# A nanobody against an AraC/XylS-type helix-turn-helix protein

A phenylalanine on a loop stood out in an otherwise helical site on the target, an HTH araC/xylS-type domain-containing protein from an Alteromonas species. Structures and binding changes alike came from a prediction model's assessment of each variant's interface, not from measurement.

Target: MARPKRFNTAQDFELQLSRIIEGLIDYHSRLPELERKDIQVAQIAEKLGVSINTLRRWCQEFSGVSAREFLAIYRVEKAKLLLKSGFKSSDVAHQLAFTEHKTFSALFKRHAHKTPSNFANYLFSAETSFLLSTRNYKAIKCLE

Starting nanobody: EVQLVESGGGLVQAGGSLRLSCVASGIDIINQILAWYRQPPGNERDWVATIFRHITTYADSVKGRFTVSRDNAKNTLYLQMNSLEPEDTATYYCWDGDNNIWGQGTLVTVSS

Here is the predicted structure of the unmutated complex.
Amino acid sequence: MARPKRFNTAQDFELQLSRIIEGLIDYHSRLPELERKDIQVAQIAEKLGVSINTLRRWCQEFSGVSAREFLAIYRVEKAKLLLKSGFKSSDVAHQLAFTEHKTFSALFKRHAHKTPSNFANYLFSAETSFLLSTRNYKAIKCLE
Amino acid sequence: EVQLVESGGGLVQAGGSLRLSCVASGIDIINQILAWYRQPPGNERDWVATIFRHITTYADSVKGRFTVSRDNAKNTLYLQMNSLEPEDTATYYCWDGDNNIWGQGTLVTVSS
């Protein structure tokens, strides 16, 4: 008897992974400062009810990126939208559950090729009416 | 299917107040980046306010008069508009930035 599949498509997996990540970000962002901790891949595996090795295998099979990279992409794409809305970089880092702003800045620069400050300044300097007219939510679209 | 439906628009005298609602279906709004825009007659769509969880930001023209909020249990985004001026006359739209989905709009007319 063949084992039932937990996920039928990459989109099913990526949707559930995103929902777990959203829940973890929400939970950690609301913790008091002294209790804040970086989100760990082990927590994602726990919410899925699987080992870290199984999660690694599923990420390779269904998304083509690691769970850590999926989390990074999700957070950076959210950050782009929030920065375009004029939120301060420090508030964005906090709301996306980063414990240190420098970790957020480094991750953001790796993916967007600008620091959060330069990204926000570029948008405001270039066109004030450009806010929220252009979206970059490729990571979110991968859930389709 | 994800849908946003605005309501609460109408005719109001200058100085008055209105509360607009945007009911979402097909998604849970709790973690979405949500915004209000408005399009005055014969003009382009202008940004009004954005909310993400508990943080908000506003266009300078509405600061202190408009308040964006949400009720997660009702899956609804609100815009409380106070001290309305004729310049606030517009069709108001809600927008989900994560899904790039717009509502159909609700017309607000502020008479002098």

Numbering is sequential along each chain rather than by an antibody scheme. Each step made replacements in the baseline, the best binder so far, and was compared with it.

## 1. R53L and N100Y

Together, R53L in CDR2 and N100Y in CDR3 were computed to be strongly unfavorable. The binder's Arg53 had formed a salt bridge with target Asp26 and hydrogen bonds to target Ser29 and the Gln95 backbone, none of which a leucine side chain can make. Binder Asn100 had no steady contact. The variant could not be placed reliably, and the two effects were not separated.

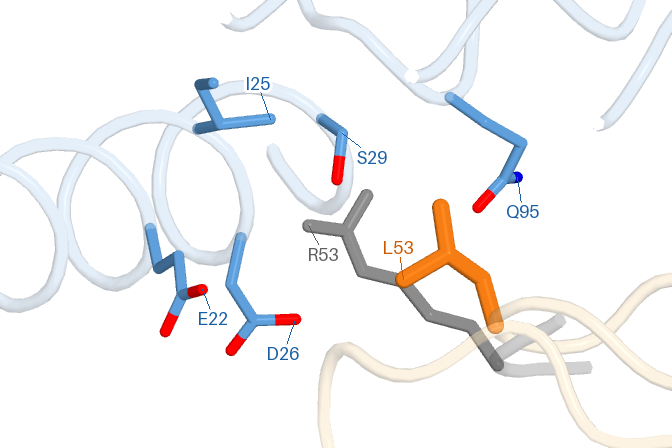
R53L laid onto the baseline pose, with the old side chain gray, the new one orange and target residues including Asp26, Ser29 and Gln95 blue. Dashes in these pictures mark polar contacts in a single prediction; a bond that most other predictions lack is treated as absent in the text.

## 2. R53Y

R53Y alone was predicted to destabilize the complex greatly, leaving no dependable pose. Tyrosine can donate a hydrogen bond but has no positive charge, so losing the salt bridge to target Asp26 was a likely cause.

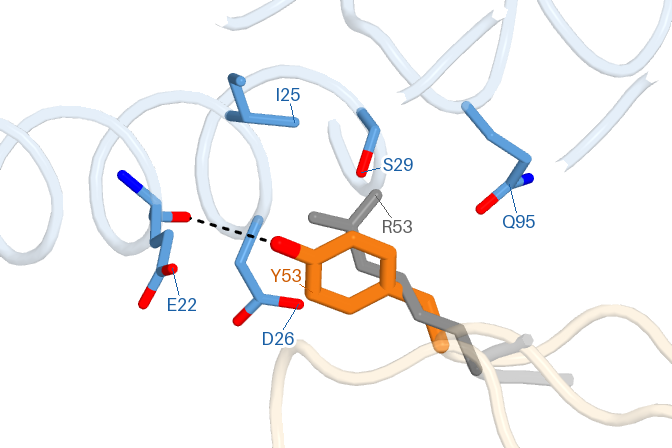
R53Y near target Asp26, Ser29 and Gln95.

## 3. R53W

R53W was also computed to be very unfavorable, with the binder's placement uncertain. A larger ring apparently could not substitute for arginine's charge and multiple hydrogen bonds. The baseline kept Arg53.

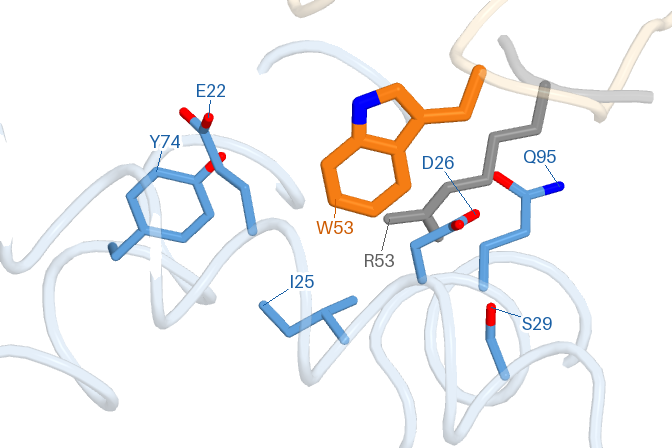
R53W with target Asp26, Ser29, Tyr74 and Gln95.

## 4. D98L

D98L in CDR3 was computed to be about neutral and was not kept. The binder's Asp98 had formed a salt bridge with target Lys78, whereas leucine lay against target Tyr74 and Lys78. The pose shifted, and binder Arg53 gained a salt bridge to target Glu22. These gains may have offset the lost charge pair.

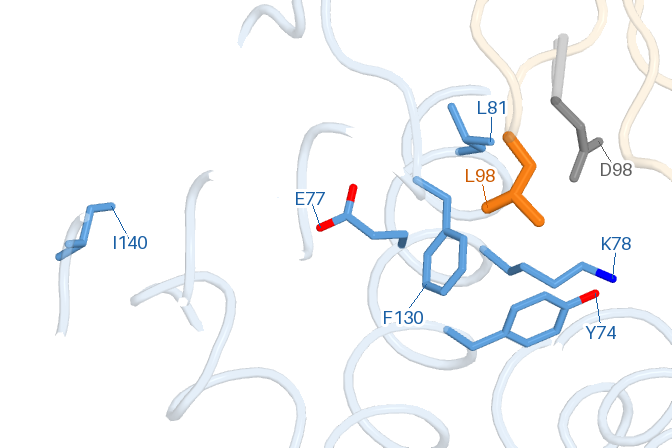
D98L beside target Tyr74 and Lys78.

## 5. I33V and I55E

Pairing I33V in CDR1 with I55E in CDR2 was predicted to destabilize the complex severely. Binder Ile33 had rested on target Lys78, Leu81 and Leu82, and binder Ile55 on target Phe87 and Gln95. No credible arrangement emerged. A carboxylate against the phenyl ring could be costly, though neither replacement was tested alone.

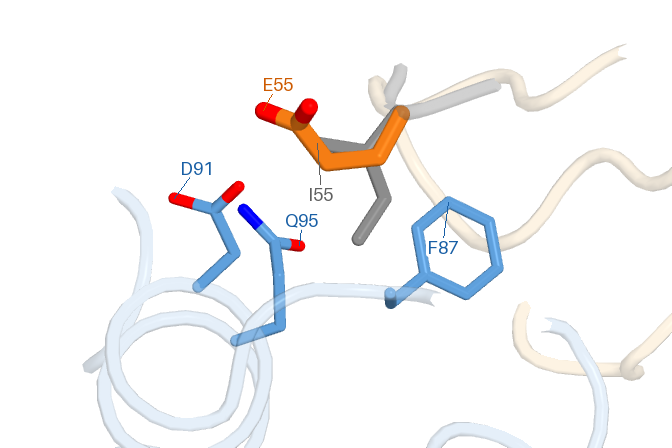
I55E laid onto the baseline pose near target Phe87, Asp91 and Gln95.

## 6. W95G and D98Y

The CDR3 pair W95G and D98Y was computed to be unfavorable. Glycine lost the contact that binder Trp95 had made with target Leu132, while tyrosine traded aspartate's salt bridge for packing against target Glu77, Lys78 and Leu81. The binder shifted, and its Phe52 left target Lys78. Any of these losses could have contributed.

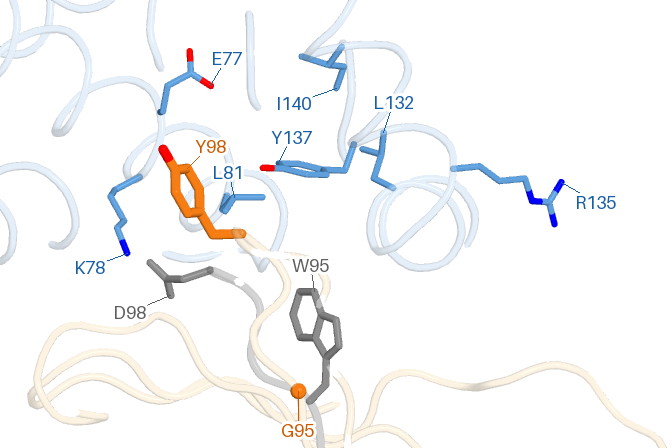
W95G and D98Y with target Glu77, Lys78, Leu81 and Leu132.

## 7. T56I

T56I in CDR2 left predicted stability essentially unchanged and was not carried forward. Both side chains only grazed target Phe87, suggesting a peripheral position, although the pose moved and binder Thr57 lost contact with target Ser85.

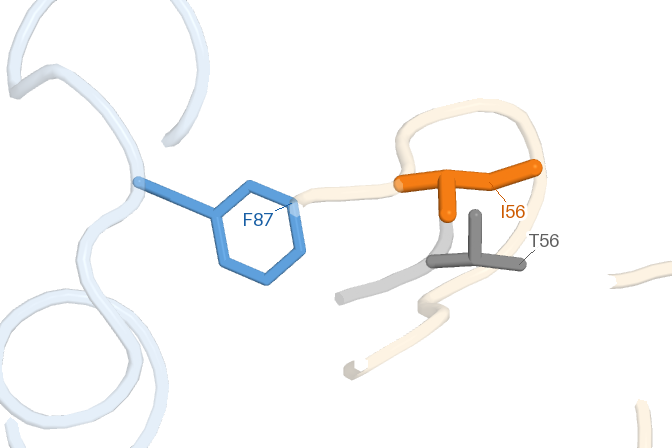
T56I beside target Phe87.

## 8. F52I

F52I in CDR2 was predicted to destabilize the complex by a wide margin. The binder's Phe52 had lain against target Lys78, Leu82 and Gln95. The variant had no trustworthy pose, perhaps because a shorter, branched side chain could not span the surface the ring had covered.

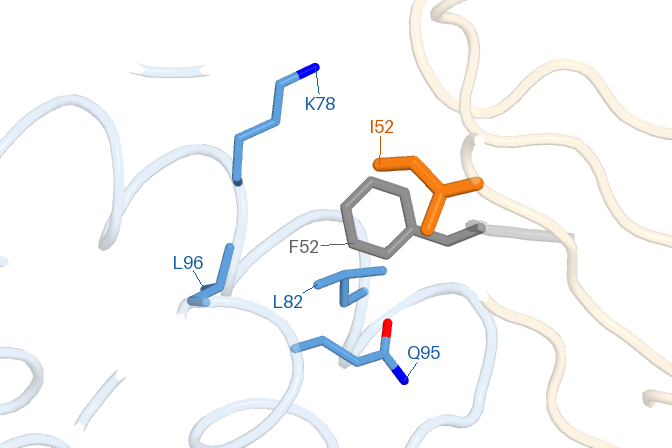
F52I among target Lys78, Leu82, Gln95 and Leu96.

## 9. H54E

H54E in CDR2 was computed to be favorable and entered the baseline. Histidine had hydrogen-bonded to target Gln95; in the shifted pose, glutamate only brushed target Arg30 and Gln95. Attraction to the arginine may have helped, but such light contacts did not fully explain the gain.

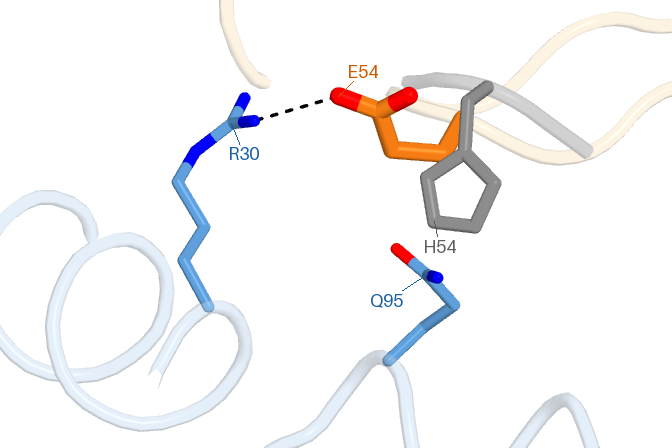
H54E near target Arg30 and Gln95.

## 10. I33L and R53S

I33L with R53S was predicted to be highly destabilizing, and the binder's position was unresolved. Serine could not reproduce the salt bridge from binder Arg53 to target Asp26, consistent with the earlier replacements there. Leucine's own effect remained unknown.

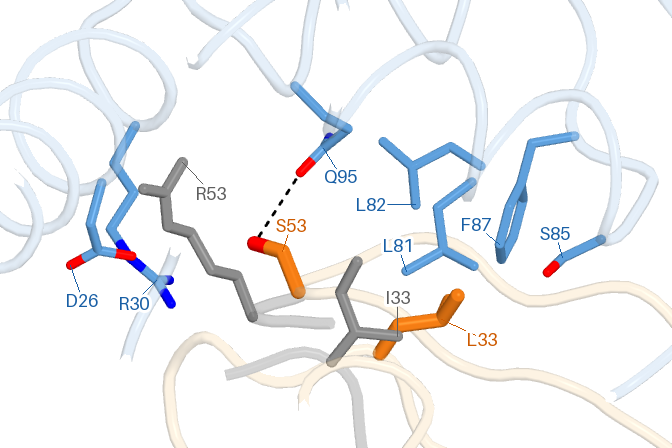
I33L and R53S with target Asp26, Leu81, Leu82 and Gln95.

## 11. N31K and T50W

Combining N31K in CDR1 with T50W in CDR2 was computed to be strongly unfavorable. Binder Asn31 had touched target Glu22 and made a backbone hydrogen bond to target Lys78. Binder Thr50 had sat against target Ser85 and Phe87, hydrogen-bonding to the serine. With no reliable pose, crowding by tryptophan and repulsion between the lysines both remained conjectures.

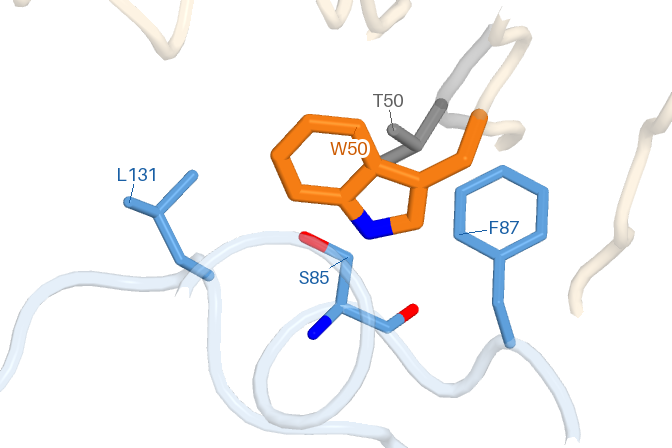
T50W near target Ser85, Phe87 and Leu131.

## 12. I33A

I33A was predicted to destabilize the complex. Where isoleucine had reached target Lys78, Leu81 and Leu82, alanine reached only Leu81. The binder's Phe52 and Trp95 gained contacts with target Phe87 and Leu81, respectively, while its Thr57 lost target Ser85. A methyl group was probably too small for this nonpolar patch.

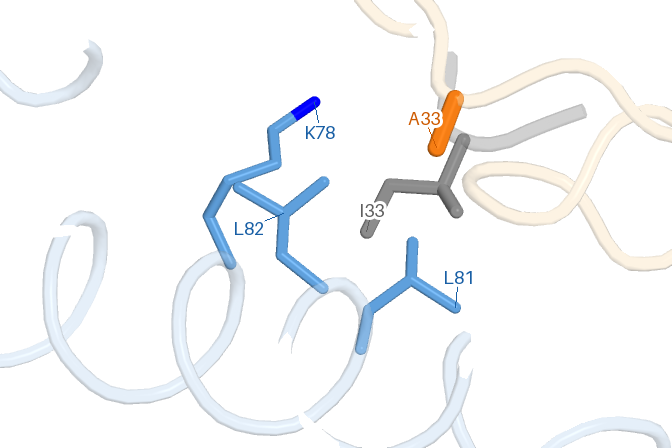
I33A facing target Lys78, Leu81 and Leu82.

## 13. G97E

G97E in CDR3 was computed to be very unfavorable, with no convincing placement. The binder's Gly97 had just skimmed target Leu81. There may have been no room for a charged side chain, or the loop may have needed glycine's flexibility.

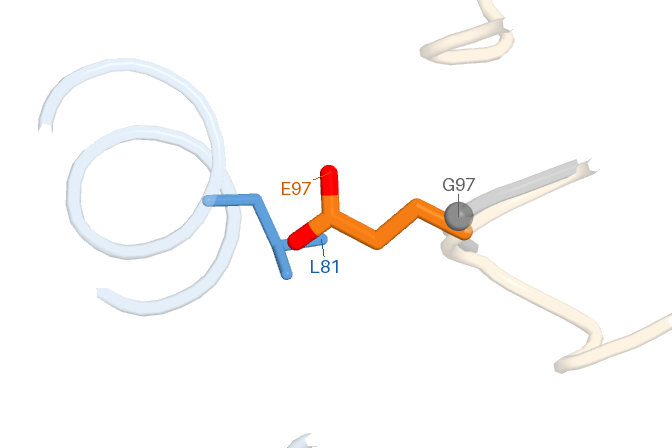
G97E laid onto the baseline pose beside target Leu81.

## 14. T57D

For T57D in CDR2, the prediction was a severe destabilization. Threonine had nestled against target Ser85 and Phe87, and the variant could not be positioned with confidence. Aspartate lacks threonine's methyl group, and stripping water from its charge beside the ring was plausibly costly.

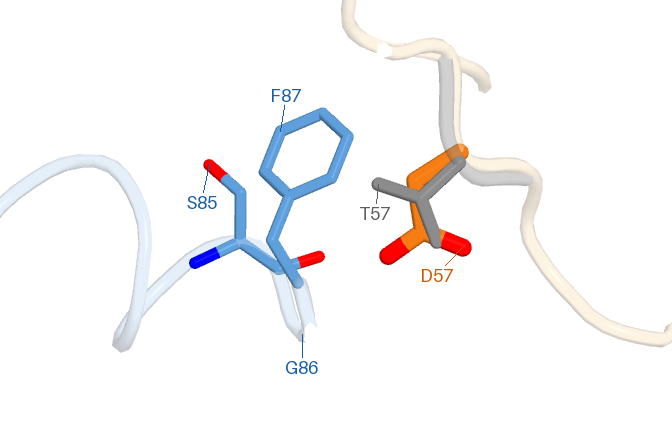
T57D laid onto the baseline pose near target Ser85, Gly86 and Phe87.

## 15. I55M

I55M was predicted to stabilize the complex and joined H54E in the baseline. Methionine preserved isoleucine's contacts with target Phe87 and Gln95 and also reached target Asp91. Its longer, flexible chain probably covered more surface while staying uncharged.

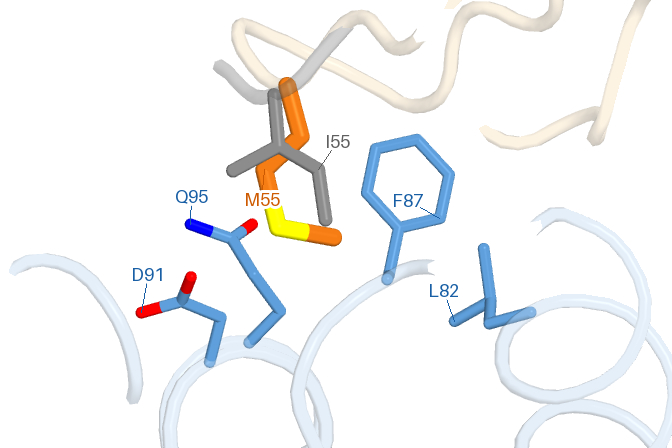
I55M with target Phe87, Asp91 and Gln95.

## 16. N31F and I33V

N31F with I33V was computed to be favorable, and both were kept. Binder Phe31 retained the backbone hydrogen bond to target Lys78 and extended its packing from target Glu22 to Ile25 and Asp26. Valine kept isoleucine's partners. As the pose shifted, binder Arg53 stopped packing against target Asp26, though their salt bridge remained, and binder Asp98 moved away from the like-charged target Glu22.

The ring's wider coverage may have helped, but neither replacement was isolated. Valine's acceptability here suggested that I55E had been the larger problem in step 5.

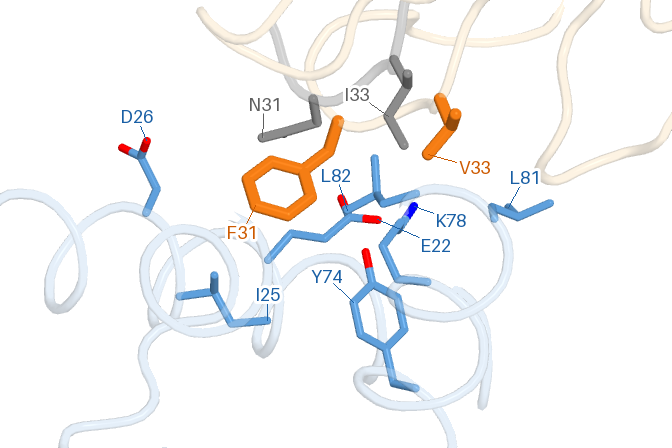
N31F and I33V with target Glu22, Ile25, Asp26, Lys78, Leu81 and Leu82.

## 17. F31Y and T50F

F31Y plus T50F was predicted to destabilize the complex. Binder Tyr31 touched target Gly23 instead of Ile25, and binder Phe50 stayed against target Ser85 and Phe87 without threonine's hydrogen bond. The altered pose also cost binder Arg53 a hydrogen bond to target Gln95 and brought binder Arg70 near target Arg30, a like charge. Either replacement could have been responsible.

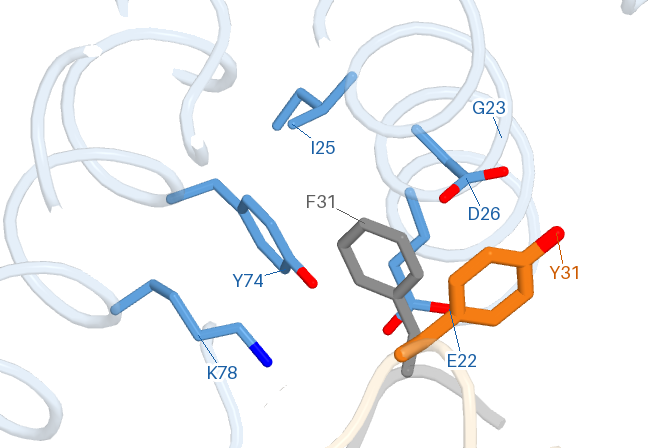
F31Y near target Glu22, Gly23, Ile25 and Asp26.

## 18. F52Y and E54G

F52Y with E54G was computed to be unfavorable. Tyrosine kept the ring's contacts with target Lys78, Leu82 and Leu96 and added Gln95, but glycine removed a salt bridge that binder Glu54 had by then formed with target Arg30. The binder moved: its Phe31 left target Ile25, and its Arg53 lost target Ser29 while engaging Glu22. The missing charge pair was a plausible cause, though the tyrosine could not be excluded.

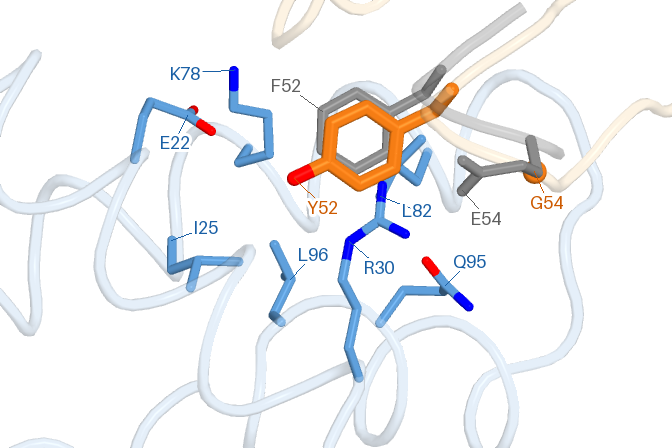
F52Y and E54G with target Arg30, Lys78, Leu82, Gln95 and Leu96.

## What the target wants from a binder

The best design came from step 16 and carried N31F, I33V, H54E and I55M. It was computed to be far more favorable than the start, with a confidently predicted interface.

Final nanobody: EVQLVESGGGLVQAGGSLRLSCVASGIDIIFQVLAWYRQPPGNERDWVATIFREMTTYADSVKGRFTVSRDNAKNTLYLQMNSLEPEDTATYYCWDGDNNIWGQGTLVTVSS

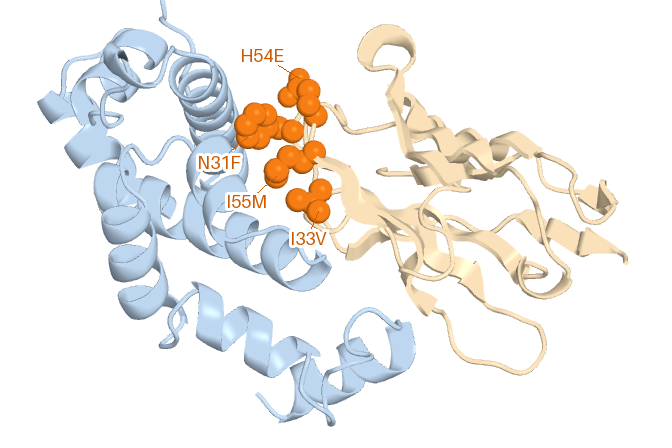
The final complex, with the target pale blue, the binder pale orange and side chains that differ from the start as orange spheres.

The predictions favored an interface carried mainly by the binder's CDR2, with Arg53 paired with target Asp26, Glu54 near target Arg30, and Phe52 laying its ring over target Lys78, Leu82 and Leu96. Around target Phe87 they favored uncharged side chains: small threonines at binder positions 50 and 57 and a flexible methionine at 55. In CDR1, the preferred combination was phenylalanine at 31 and a branched aliphatic residue at 33. Binder position 98 accepted either aspartate or leucine.

The predictions argued against replacing the binder's Arg53, removing the ring at 52, shrinking 33 to alanine, or placing an acid at 57, 97 and probably 55. Bulky aromatics at 50 also looked unfavorable, although they were tried only alongside other replacements.